The starting design is an antibody Fv directed at diaminopimelate epimerase from Bacillaceae.

Target sequence: MNYLFHFETMKVVMIMKEEYRFRFQVHKVEESGDEYQSRDVTVFARIYNNKKDLICEGLFRVRFNAIGIYPFPADVAELISSKHLQRLLLMELKRYIKPQRKYLTPGEYKPVW

Starting design: VH: QVQLVQSGAEVKKPGSSVKVSCKASGYTSNKNAISWVRQAPGQGLEYLGIIFPKLGTANYNEKFKGRVTITADKSTSTAYMELSSLRSEDTAVYYCARRINSNDGSGPGLDVWGQGTMVTVSS VL: DVVMTQSPLSLPVTLGQPASISCRSSQSLSDDDEFIQLYWFQQRPGQSPRRLIYEVSNRDSGVPDRFSGSGSGTDFTLKISRVEAEDVGVYYCMQSGPFLLTFGQGTKLEIK

Predicted complex (target, then binder):
């Protein structure tokens, strides 16, 4: 059974050093076409500060295969100037994708919120 | 500082296509998603779609049944909206608008709007 | 898809009197009211829309304090405490999802 609803519950509040909150959802999954049978997940993210203001939203890619999970640093750097926040987002994207790898099949995913 | 400048008014015949441009100026212009909205004379605002320029990803209002195509040229900081198979009811002012930009420390989206492009479809 | 419904669609008001515009969504805009992406726009005759209120209740810079927004769940309100002549125009609510933006039908505010 595909657990699309499971992905949404995995975007729970994170307690960070600067109290950022991340909200994620999968937009689409594509085959990368490489020799590792990698898949590229396009993730929509919203980032809130500790005052709960929305400070950033956008699309960020994460590649995964049998070897590992590799967020795209260039996607993050293009949109976010704070290097600290860049590192946090890269870590949180990896954490978000890791438990879902078995369920992230190619296709487009309908927004939930 | 951030400004969206749209192409000029167009008069088109039914069945043809129109392509409206939206050039962003300012230092963050090619990083923001751009939404397209139209307004027929005397009517409300109607959403057409969005482009995320970095990845070239677009998403559309299903109402337009594949007649709308939204693209971006990162090198010129310009987004485009093309509407095909034009009908008289497509007569409207077409707007582009910026969706949130974290680099400016700005609030949520649609804070900057283009001046609008009048498209008139008549025989 | 989220549908935004405004009422009234036409709002004649006497100068100096209060005005209230309702906006209702077909589904809750957030599981947590603190993250609601609900916006209000003003469109004066012949102009592009101008953002007035972001995230339910926050006024944009340069927006007079006689404008206020409130609401939660599915029910949102824009209030003008004392209507001035310059307030004539059409007011739209909008919700912002990841891709889809949905506007209300608009409320035309006129001076009696």
């Amino acid at each position: 059974m595909n657990y699309l609803f499971h992905f949404e519950t995995m975007k729970v509040v994170m307690i960070m050093k600067e109290e950022y909150r991340f909200r994620f959802q999968v937009h689409k999954v594509e085959e990368s076409g490489d020799e590792y049978q990698s898949r590229d997940v396009t993730v929509f993210a919203r980032i809130y500060n500790n005052k709960k203001d929305l400070i950033c939203e956008g699309l960020f890619r994460v590649r995964f295969n049998a070897i590992g999970i590799y967020p795209f640093p260039a996607d993050v750097a293009e949109l976010i100037s704070s290097k600290h926040l860049q590192r946090l987002l890269l870590m949180e994207l990896k954490r978000y994708i890791k438990p879902q790898r078995k369920y992230l099949t190619p296709g487009e995913y309908k927004p939930v919120w | 500082q951030v400004q969206l400048v749209q192409s000029g008014a167009e008069v088109k015949k039914p069945g043809s296509s129109v392509k409206v441009s939206c050039k962003a100026s300012g230092y963050t212009s090619n990083k923001n998603a751009i939404s397209w909205v139209r307004q027929a004379p005397g009517q409300g605002l109607e959403y057409l779609g969005i482009i995320f320029p970095k990845l070239g990803t677009a998403n559309y209002n299903e109402k337009f049944k594949g007649r709308v195509t939204i693209t971006a040229d990162k090198s010129t900081s310009t987004a485009y909206m093309e509407l095909s198979s034009l009908r008289s009811e497509d007569t409207a002012v077409y707007y582009c608008a910026r969706r949130i930009n974290s680099n400016d420390g700005s609030g949520p989206g649609l804070d900057v709007w283009g001046q609008g492009t009048m498209v008139t479809v008549s025989s | 898809d989220v549908v935004m419904t405004q009422s009234p669609l036409s709002l004649p008001v006497t100068l100096g009197q209060p005005a209230s515009i309702s906006c209702r969504s077909s589904q809750s805009l957030s599981d947590d009211d603190e993250f609601i992406q609900l916006y209000w726009f003003q469109q004066r005759p012949g102009q592009s829309p101008r953002r007035l209120i972001y995230e339910v209740s926050n006024r944009d810079s340069g927006v007079p304090d006689r404008f206020s927004g409130s609401g939660s769940g599915t029910d949102f309100t824009l209030k003008i405490s004392r209507v001035e002549a310059e307030d004539v125009g059409v007011y739209y609510c909008m919700q912002s999802g990841p891709f889809l933006l949905t506007f209300g039908q608009g409320t035309k505010l006129e001076i009696k």

Every structure and outcome here is a computed prediction, and none comes from experiment. Binder residues are marked HC (heavy chain) or LC (light chain) and numbered sequentially along each chain. Unmarked residues belong to the target.

The Fv sits mainly on the target's strands. HC Phe52, HC Leu55 and HC Thr57 gather around Leu59, while LC Pro98 and LC Phe99 together cover His27, Phe44, Pro111 and Trp113. HC Arg99 forms a salt bridge with Glu57, close to the like-charged Arg46. Further salt bridges join HC Lys54 to the helical Glu78, and the first light-chain loop to Arg21 and Lys52.

## Candidate 1: LC Ser96

Carrying LC S96G, the binder is predicted to bind about as well as the start. Glycine gives up the side-chain hydrogen bond to Arg46 but keeps the backbone one, which suggests that the hydroxyl adds little. The start remains the working design.

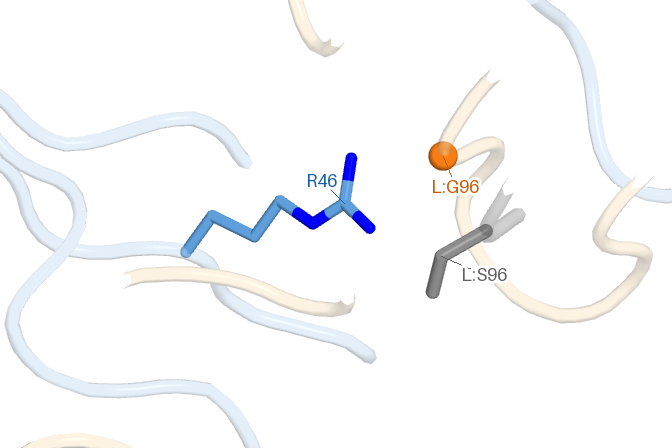
LC S96G is shown with the old side chain in gray, the new residue in orange and target Arg46 in blue. These views use one predicted model apiece and draw its polar contacts as dashes; the text goes by what most predictions agree on, which may be fewer bonds.

## Candidate 2: HC Asn101

Assuming the binder acquires HC N101T, the complex is expected to be more stable. The asparagine, in CDR-H3, has no steady partner, whereas threonine grazes Cys56, Glu57 and Leu79. Elsewhere, HC Asn103 meets Ile55 and the framework residue HC Lys74 pairs with Glu78, so the benefit may come from how the branched side chain seats the loop. This becomes the working design.

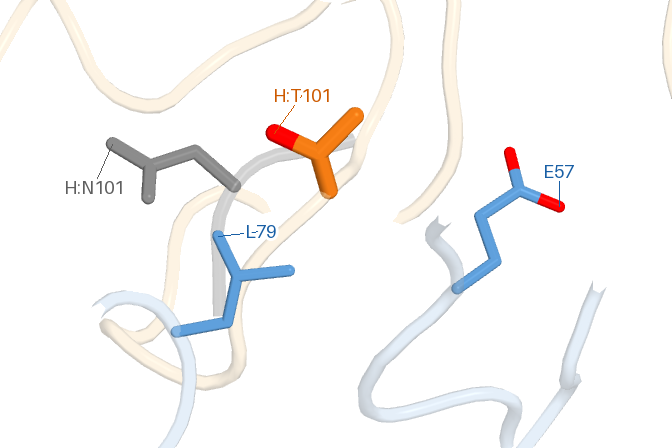
HC N101T is shown near target Glu57 and Leu79, with the old binder laid onto the new pose.

## Candidate 3: CDR-H2 and CDR-L3

After HC F52P + HC L55V + LC F99L, the predicted affinity is far lower. All three original side chains lie against Leu59, and the substitutions remove two aromatic rings and shorten the leucine. No reliable placement of the binder emerges, so lost hydrophobic packing is only an inference, and no single substitution can be blamed. None is kept.

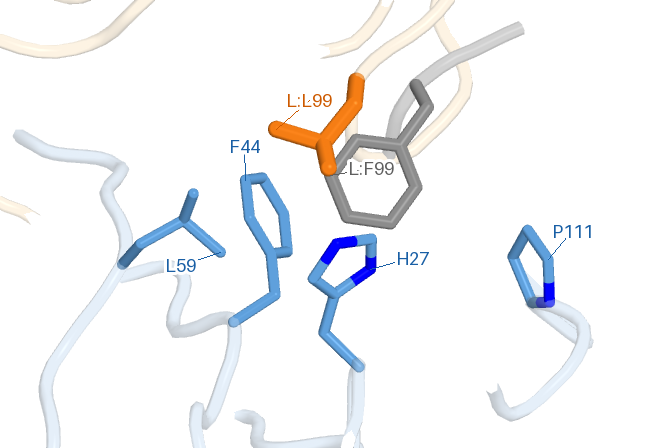
LC F99L is shown with target His27, Phe44, Leu59 and Pro111.

## Candidate 4: LC Leu29

With LC L29V in place, modelled binding stays about level. Neither residue makes steady contact with the target from this CDR-L1 position. The salt bridges from HC Lys74 to Glu78 and from LC Glu34 to Lys52 disappear at no evident cost. The working design is unchanged.

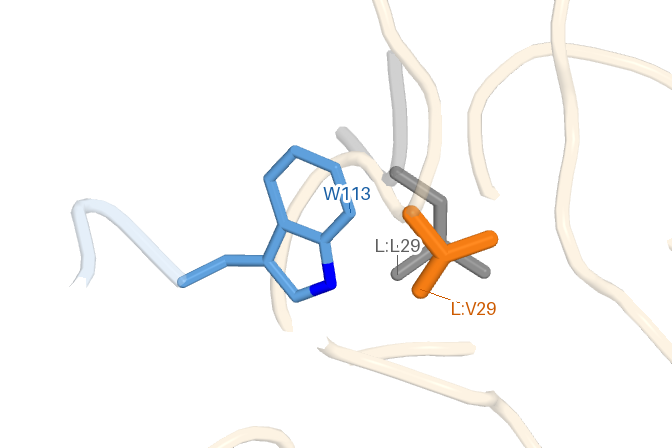
LC L29V is shown with target Trp113.

## Candidate 5: CDR-L1 and CDR-L3

Carrying LC S30T + LC D31N + LC F99Y, the binder is predicted to bind less well than the working design. LC position 30 stays off the target, while LC Asn31 lacks the aspartate's salt bridge to Arg23. The tyrosine hydrogen-bonds to His27 and touches Phe44 and Leu59, but leaves Pro111. Either the lost charge or the altered ring packing could be responsible, and the set is dropped.

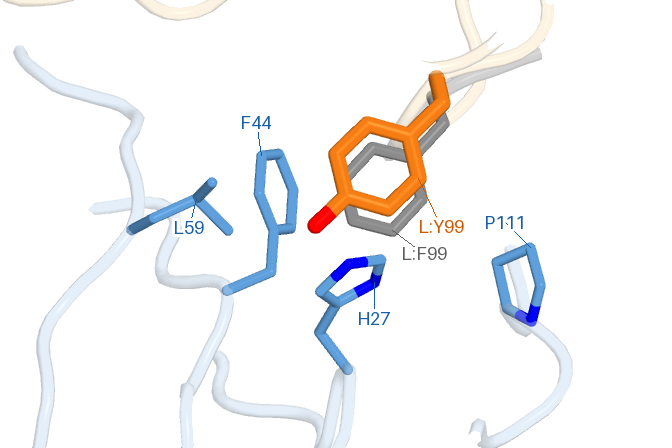
LC F99Y is shown among target His27, Phe44, Leu59 and Pro111.

## Candidate 6: HC Thr57 and LC Phe99

If the binder acquires HC T57H + LC F99K, the computed complex is less stable. Histidine keeps the contact with Leu59 and adds Lys28. Lysine trades the ring's packing against His27, Leu59 and Pro111 for a backbone hydrogen bond with Val112. A charge probably suits this largely nonpolar patch poorly, though the two effects are not separated. Neither substitution goes forward.

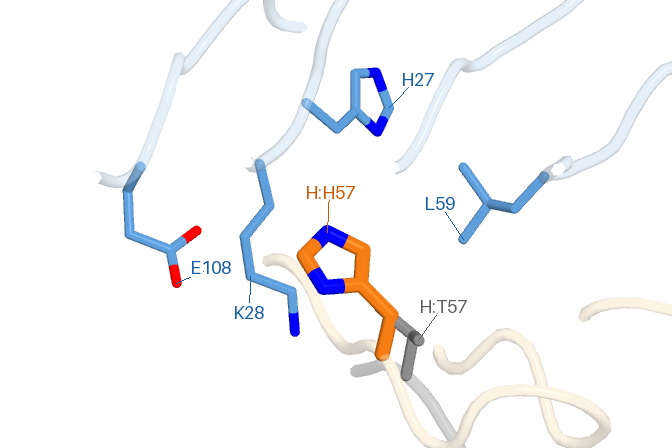
HC T57H is shown with target His27, Lys28, Leu59 and Glu108.

## Candidate 7: HC Lys54, LC Phe35 and LC Glu55

After HC K54R + LC F35E + LC E55K, the predicted affinity is about the same. Arginine moves the salt bridge from Glu78 to Asp75 and bonds to the Leu59 backbone. LC Glu35 gives up the ring's contacts with Arg21, Tyr48 and Lys52. It takes over the former role of LC Glu55, bonding to the Leu54 backbone near the like-charged Asp53, while LC Lys55 finds no partner. Gains and losses may cancel, and the working design stands.

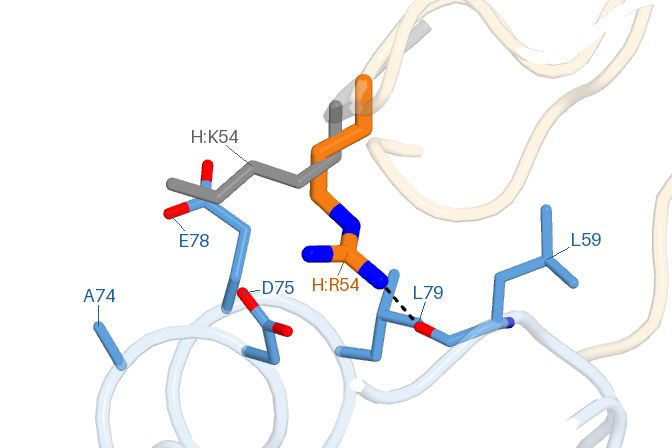
HC K54R is shown with target Leu59, Asp75, Glu78 and Leu79.

## Candidate 8: LC Glu34

With LC E34W in place, predicted binding falls. Tryptophan rests against Arg21 and Lys52 but cannot replace the glutamate's salt bridge to Lys52. The links from HC Lys54 to Glu78 by charge and from LC Glu55 to the Leu54 backbone also go. This basic patch appears to prefer an acid to added bulk, and the glutamate stays.

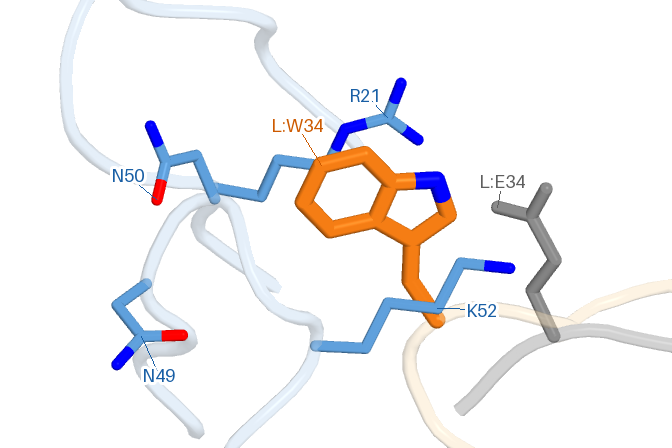
LC E34W is shown beside target Arg21, Asn49, Asn50 and Lys52.

## Candidate 9: LC Phe99

Carrying LC F99M, the binder is impaired in modelled binding. Methionine still reaches His27 and Leu59 but misses Pro111. As the only substitution, it suggests that hydrophobicity is not enough here and that the broad, rigid ring matters. Phenylalanine is retained.

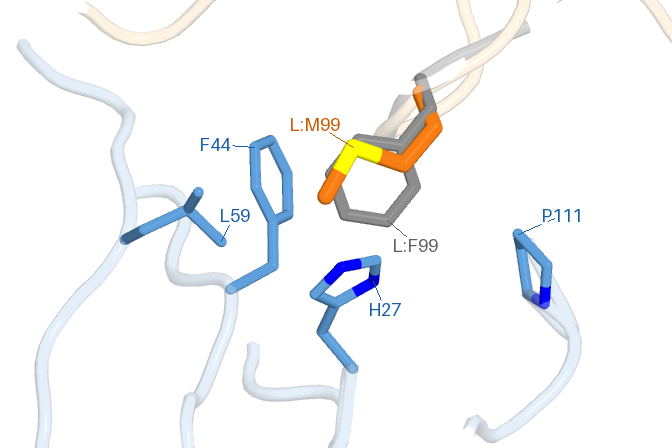
LC F99M is shown against target His27, Phe44, Leu59 and Pro111.

## Candidate 10: HC Phe52

Assuming the binder acquires HC F52I, the complex is predicted to be far less stable. The phenylalanine spans Phe44 and Leu59, a surface that a shorter, branched side chain plausibly cannot cover. The variant cannot be placed with confidence, so its contacts are unknown, and it is set aside.

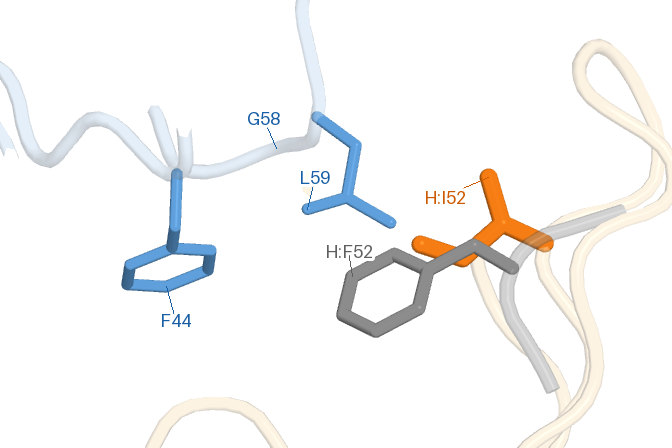
HC F52I is shown with target Phe44, Gly58 and Leu59.

## Candidate 11: LC Phe99

After LC F99D, the computed affinity is lower. Aspartate abandons His27, Leu59 and Pro111 and only brushes Trp113. The binder shifts, gaining heavy-chain contacts with Val112 and Trp113 while losing hydrogen bonds from LC Ser96 and LC Gly97 to Arg46. A small, charged side chain seems unable to anchor this loop, and the working design keeps its ring.

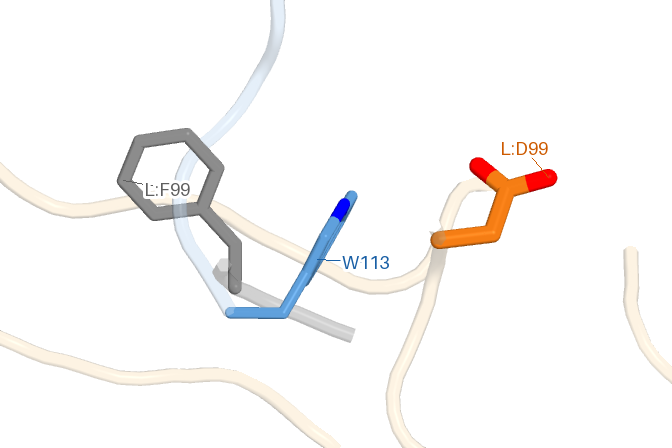
LC F99D is shown near target Trp113, with the old binder laid onto the new pose.

## Candidate 12: HC Leu55

With HC L55H in place, modelled binding falls. Histidine lies against Leu59 and Arg61, as leucine does, and adds a hydrogen bond to the Leu59 backbone. The HC Lys74 salt bridge is lost, but that also happens without penalty in candidate 4, so the contacts do not explain the result. Leucine stays.

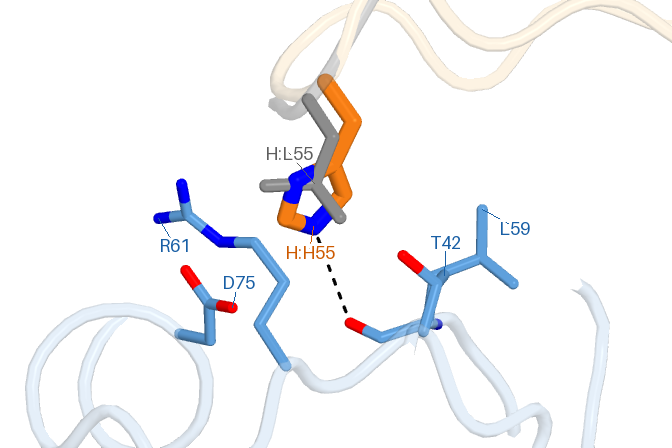
HC L55H is shown with target Thr42, Leu59, Arg61 and Asp75.

## Candidate 13: HC Thr57 and LC Pro98

Carrying HC T57I + LC P98S, the binder is improved in predicted binding. Isoleucine keeps Leu59 and extends nonpolar contact to His27. Serine leaves Pro111 but stays against Phe44, and hydrogen-bonds to Gln25 and the Trp113 backbone. LC Phe99 also reaches Phe44. The gain could come from the packing, the polar bonds or both, and the pair enters the working design.

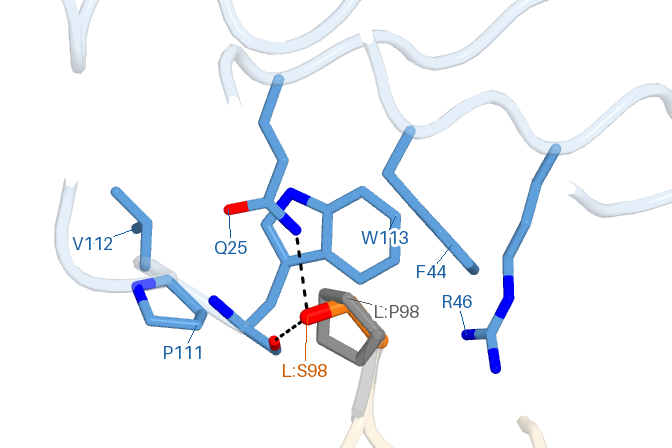
LC P98S is shown with target Gln25, Phe44, Pro111 and Trp113.

## Candidate 14: HC Pro53 and HC Arg99

If the binder acquires HC P53L + HC R99D, the complex is expected to be far less stable. Aspartate would put a negative charge where arginine pairs with Glu57. The proline has no steady target contact but may shape the loop beside HC Phe52. With no dependable structure for the variant, both explanations remain conjecture. Neither substitution is kept.

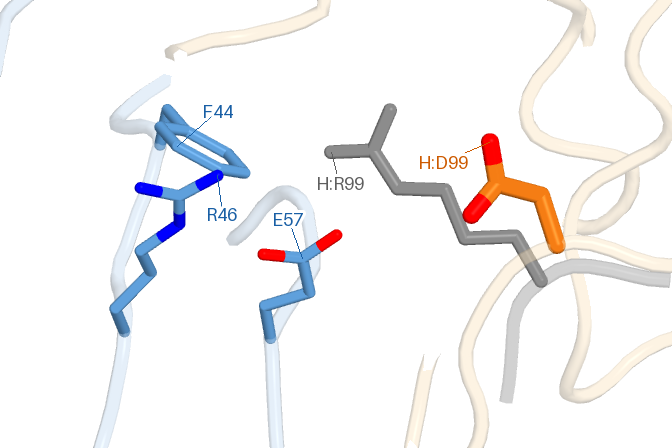
HC R99D is shown with target Phe44, Arg46 and Glu57.

## Candidate 15: HC Asn103

After HC N103E, the predicted affinity is lower. Glutamate preserves the backbone hydrogen bond with Ile55 and adds bonds to Ser81. Across the interface, however, LC Ser98 loses Gln25 and Phe44, and LC Ser96 loses a hydrogen bond to Arg46. These losses may outweigh the local gain, and the working design is unchanged.

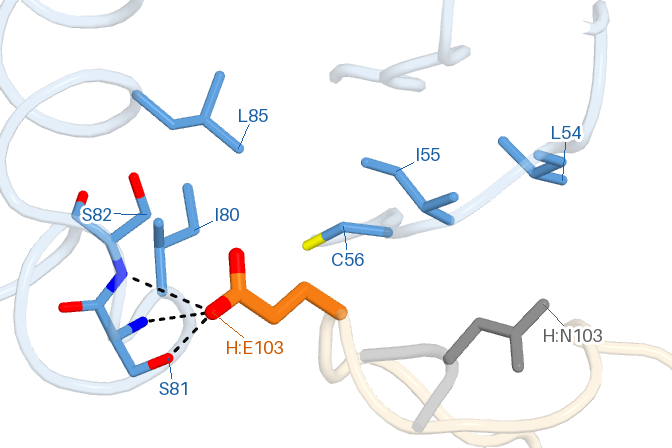
HC N103E is shown with target Leu54, Ile55, Cys56 and Ser81.

## Candidate 16: HC Lys54

With HC K54S in place, computed binding rises. Serine gives up the lysine's salt bridge to Glu78 and settles against Leu79, while HC Lys74 takes up the pairing with Glu78. A small residue may fit more easily beside the helix when another lysine can supply the charge. The substitution joins the working design.

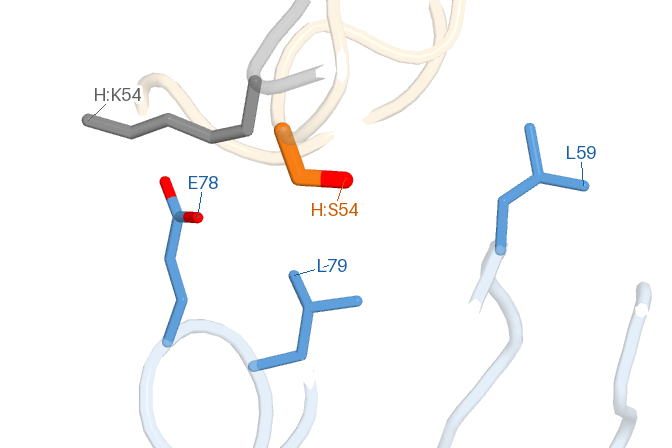
HC K54S is shown near target Leu59, Glu78 and Leu79.

## Candidate 17: CDR-H3 and CDR-L3

Carrying HC I100S + HC N103E + LC S98P, the binder is predicted to bind better than the working design. HC Ser100 only skims Glu57, as the isoleucine does. HC Glu103 rests on Ile55, where the asparagine by now has no steady contact, and HC Thr101 gains Leu54 and Ile55. The restored proline gives up serine's hydrogen bonds and fits against Gln25, Phe44, Pro111 and Trp113. Since HC N103E alone is unfavorable in candidate 15, either its effect depends on context or the other substitutions outweigh it. All three are carried forward.

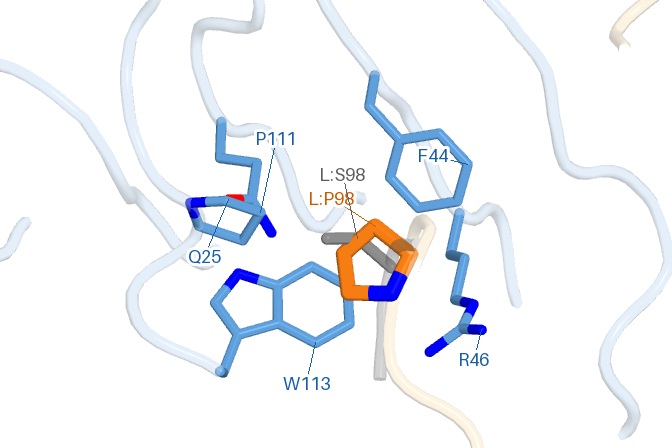
LC S98P is shown with target Gln25, Phe44, Pro111 and Trp113.

## The final design and the target's preferences

Candidate 17 is the best of the series, with predicted binding far better than the start's. It differs from the start by HC K54S + HC T57I + HC I100S + HC N101T + HC N103E, and its interface is modelled with confidence.

Final design: VH: QVQLVQSGAEVKKPGSSVKVSCKASGYTSNKNAISWVRQAPGQGLEYLGIIFPSLGIANYNEKFKGRVTITADKSTSTAYMELSSLRSEDTAVYYCARRSTSEDGSGPGLDVWGQGTMVTVSS VL: DVVMTQSPLSLPVTLGQPASISCRSSQSLSDDDEFIQLYWFQQRPGQSPRRLIYEVSNRDSGVPDRFSGSGSGTDFTLKISRVEAEDVGVYYCMQSGPFLLTFGQGTKLEIK

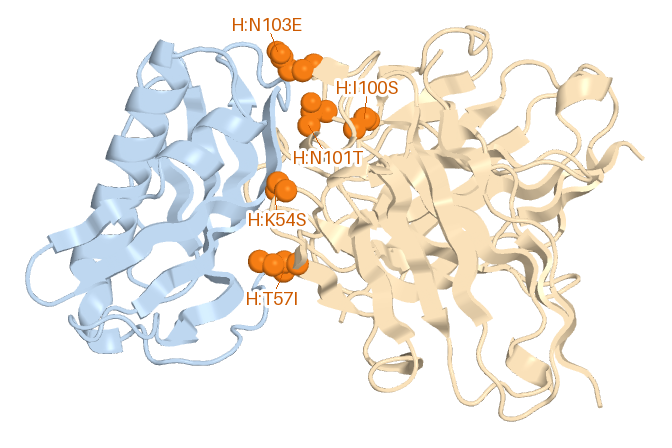
The whole final complex is shown with the target in pale blue, the binder in pale orange and the side chains that differ from the start as orange spheres.

Above all, the predictions favor a hydrophobic cover over Phe44 and Leu59, extending to His27 and Pro111. HC Phe52 and LC Phe99 carry it, and every candidate that replaces either fares worse. Around them, the favored residues are aliphatic: HC Leu55 and HC Ile57, although the latter is never tested alone. Proline and serine at LC position 98 each appear in an improved candidate.

Around this core, the predictions favor threonine at HC position 101, against Leu54 to Cys56, and a small serine at HC position 54, with HC Lys74 pairing with Glu78. They also favor an acid at LC position 34, facing Arg21 and Lys52. HC Arg99 opposite Glu57 is worth keeping, though its only replacement comes with a second substitution. LC positions 29 and 96 tolerate the smaller residues tried.

The changes to avoid, on these predictions, are removing either central ring, putting a charge at LC position 99, placing histidine at HC position 55 and trading LC Glu34 for bulk. An added hydrogen bond is a poor guide on its own, so polar changes are best judged by whether the packing on Phe44 and Leu59 survives them.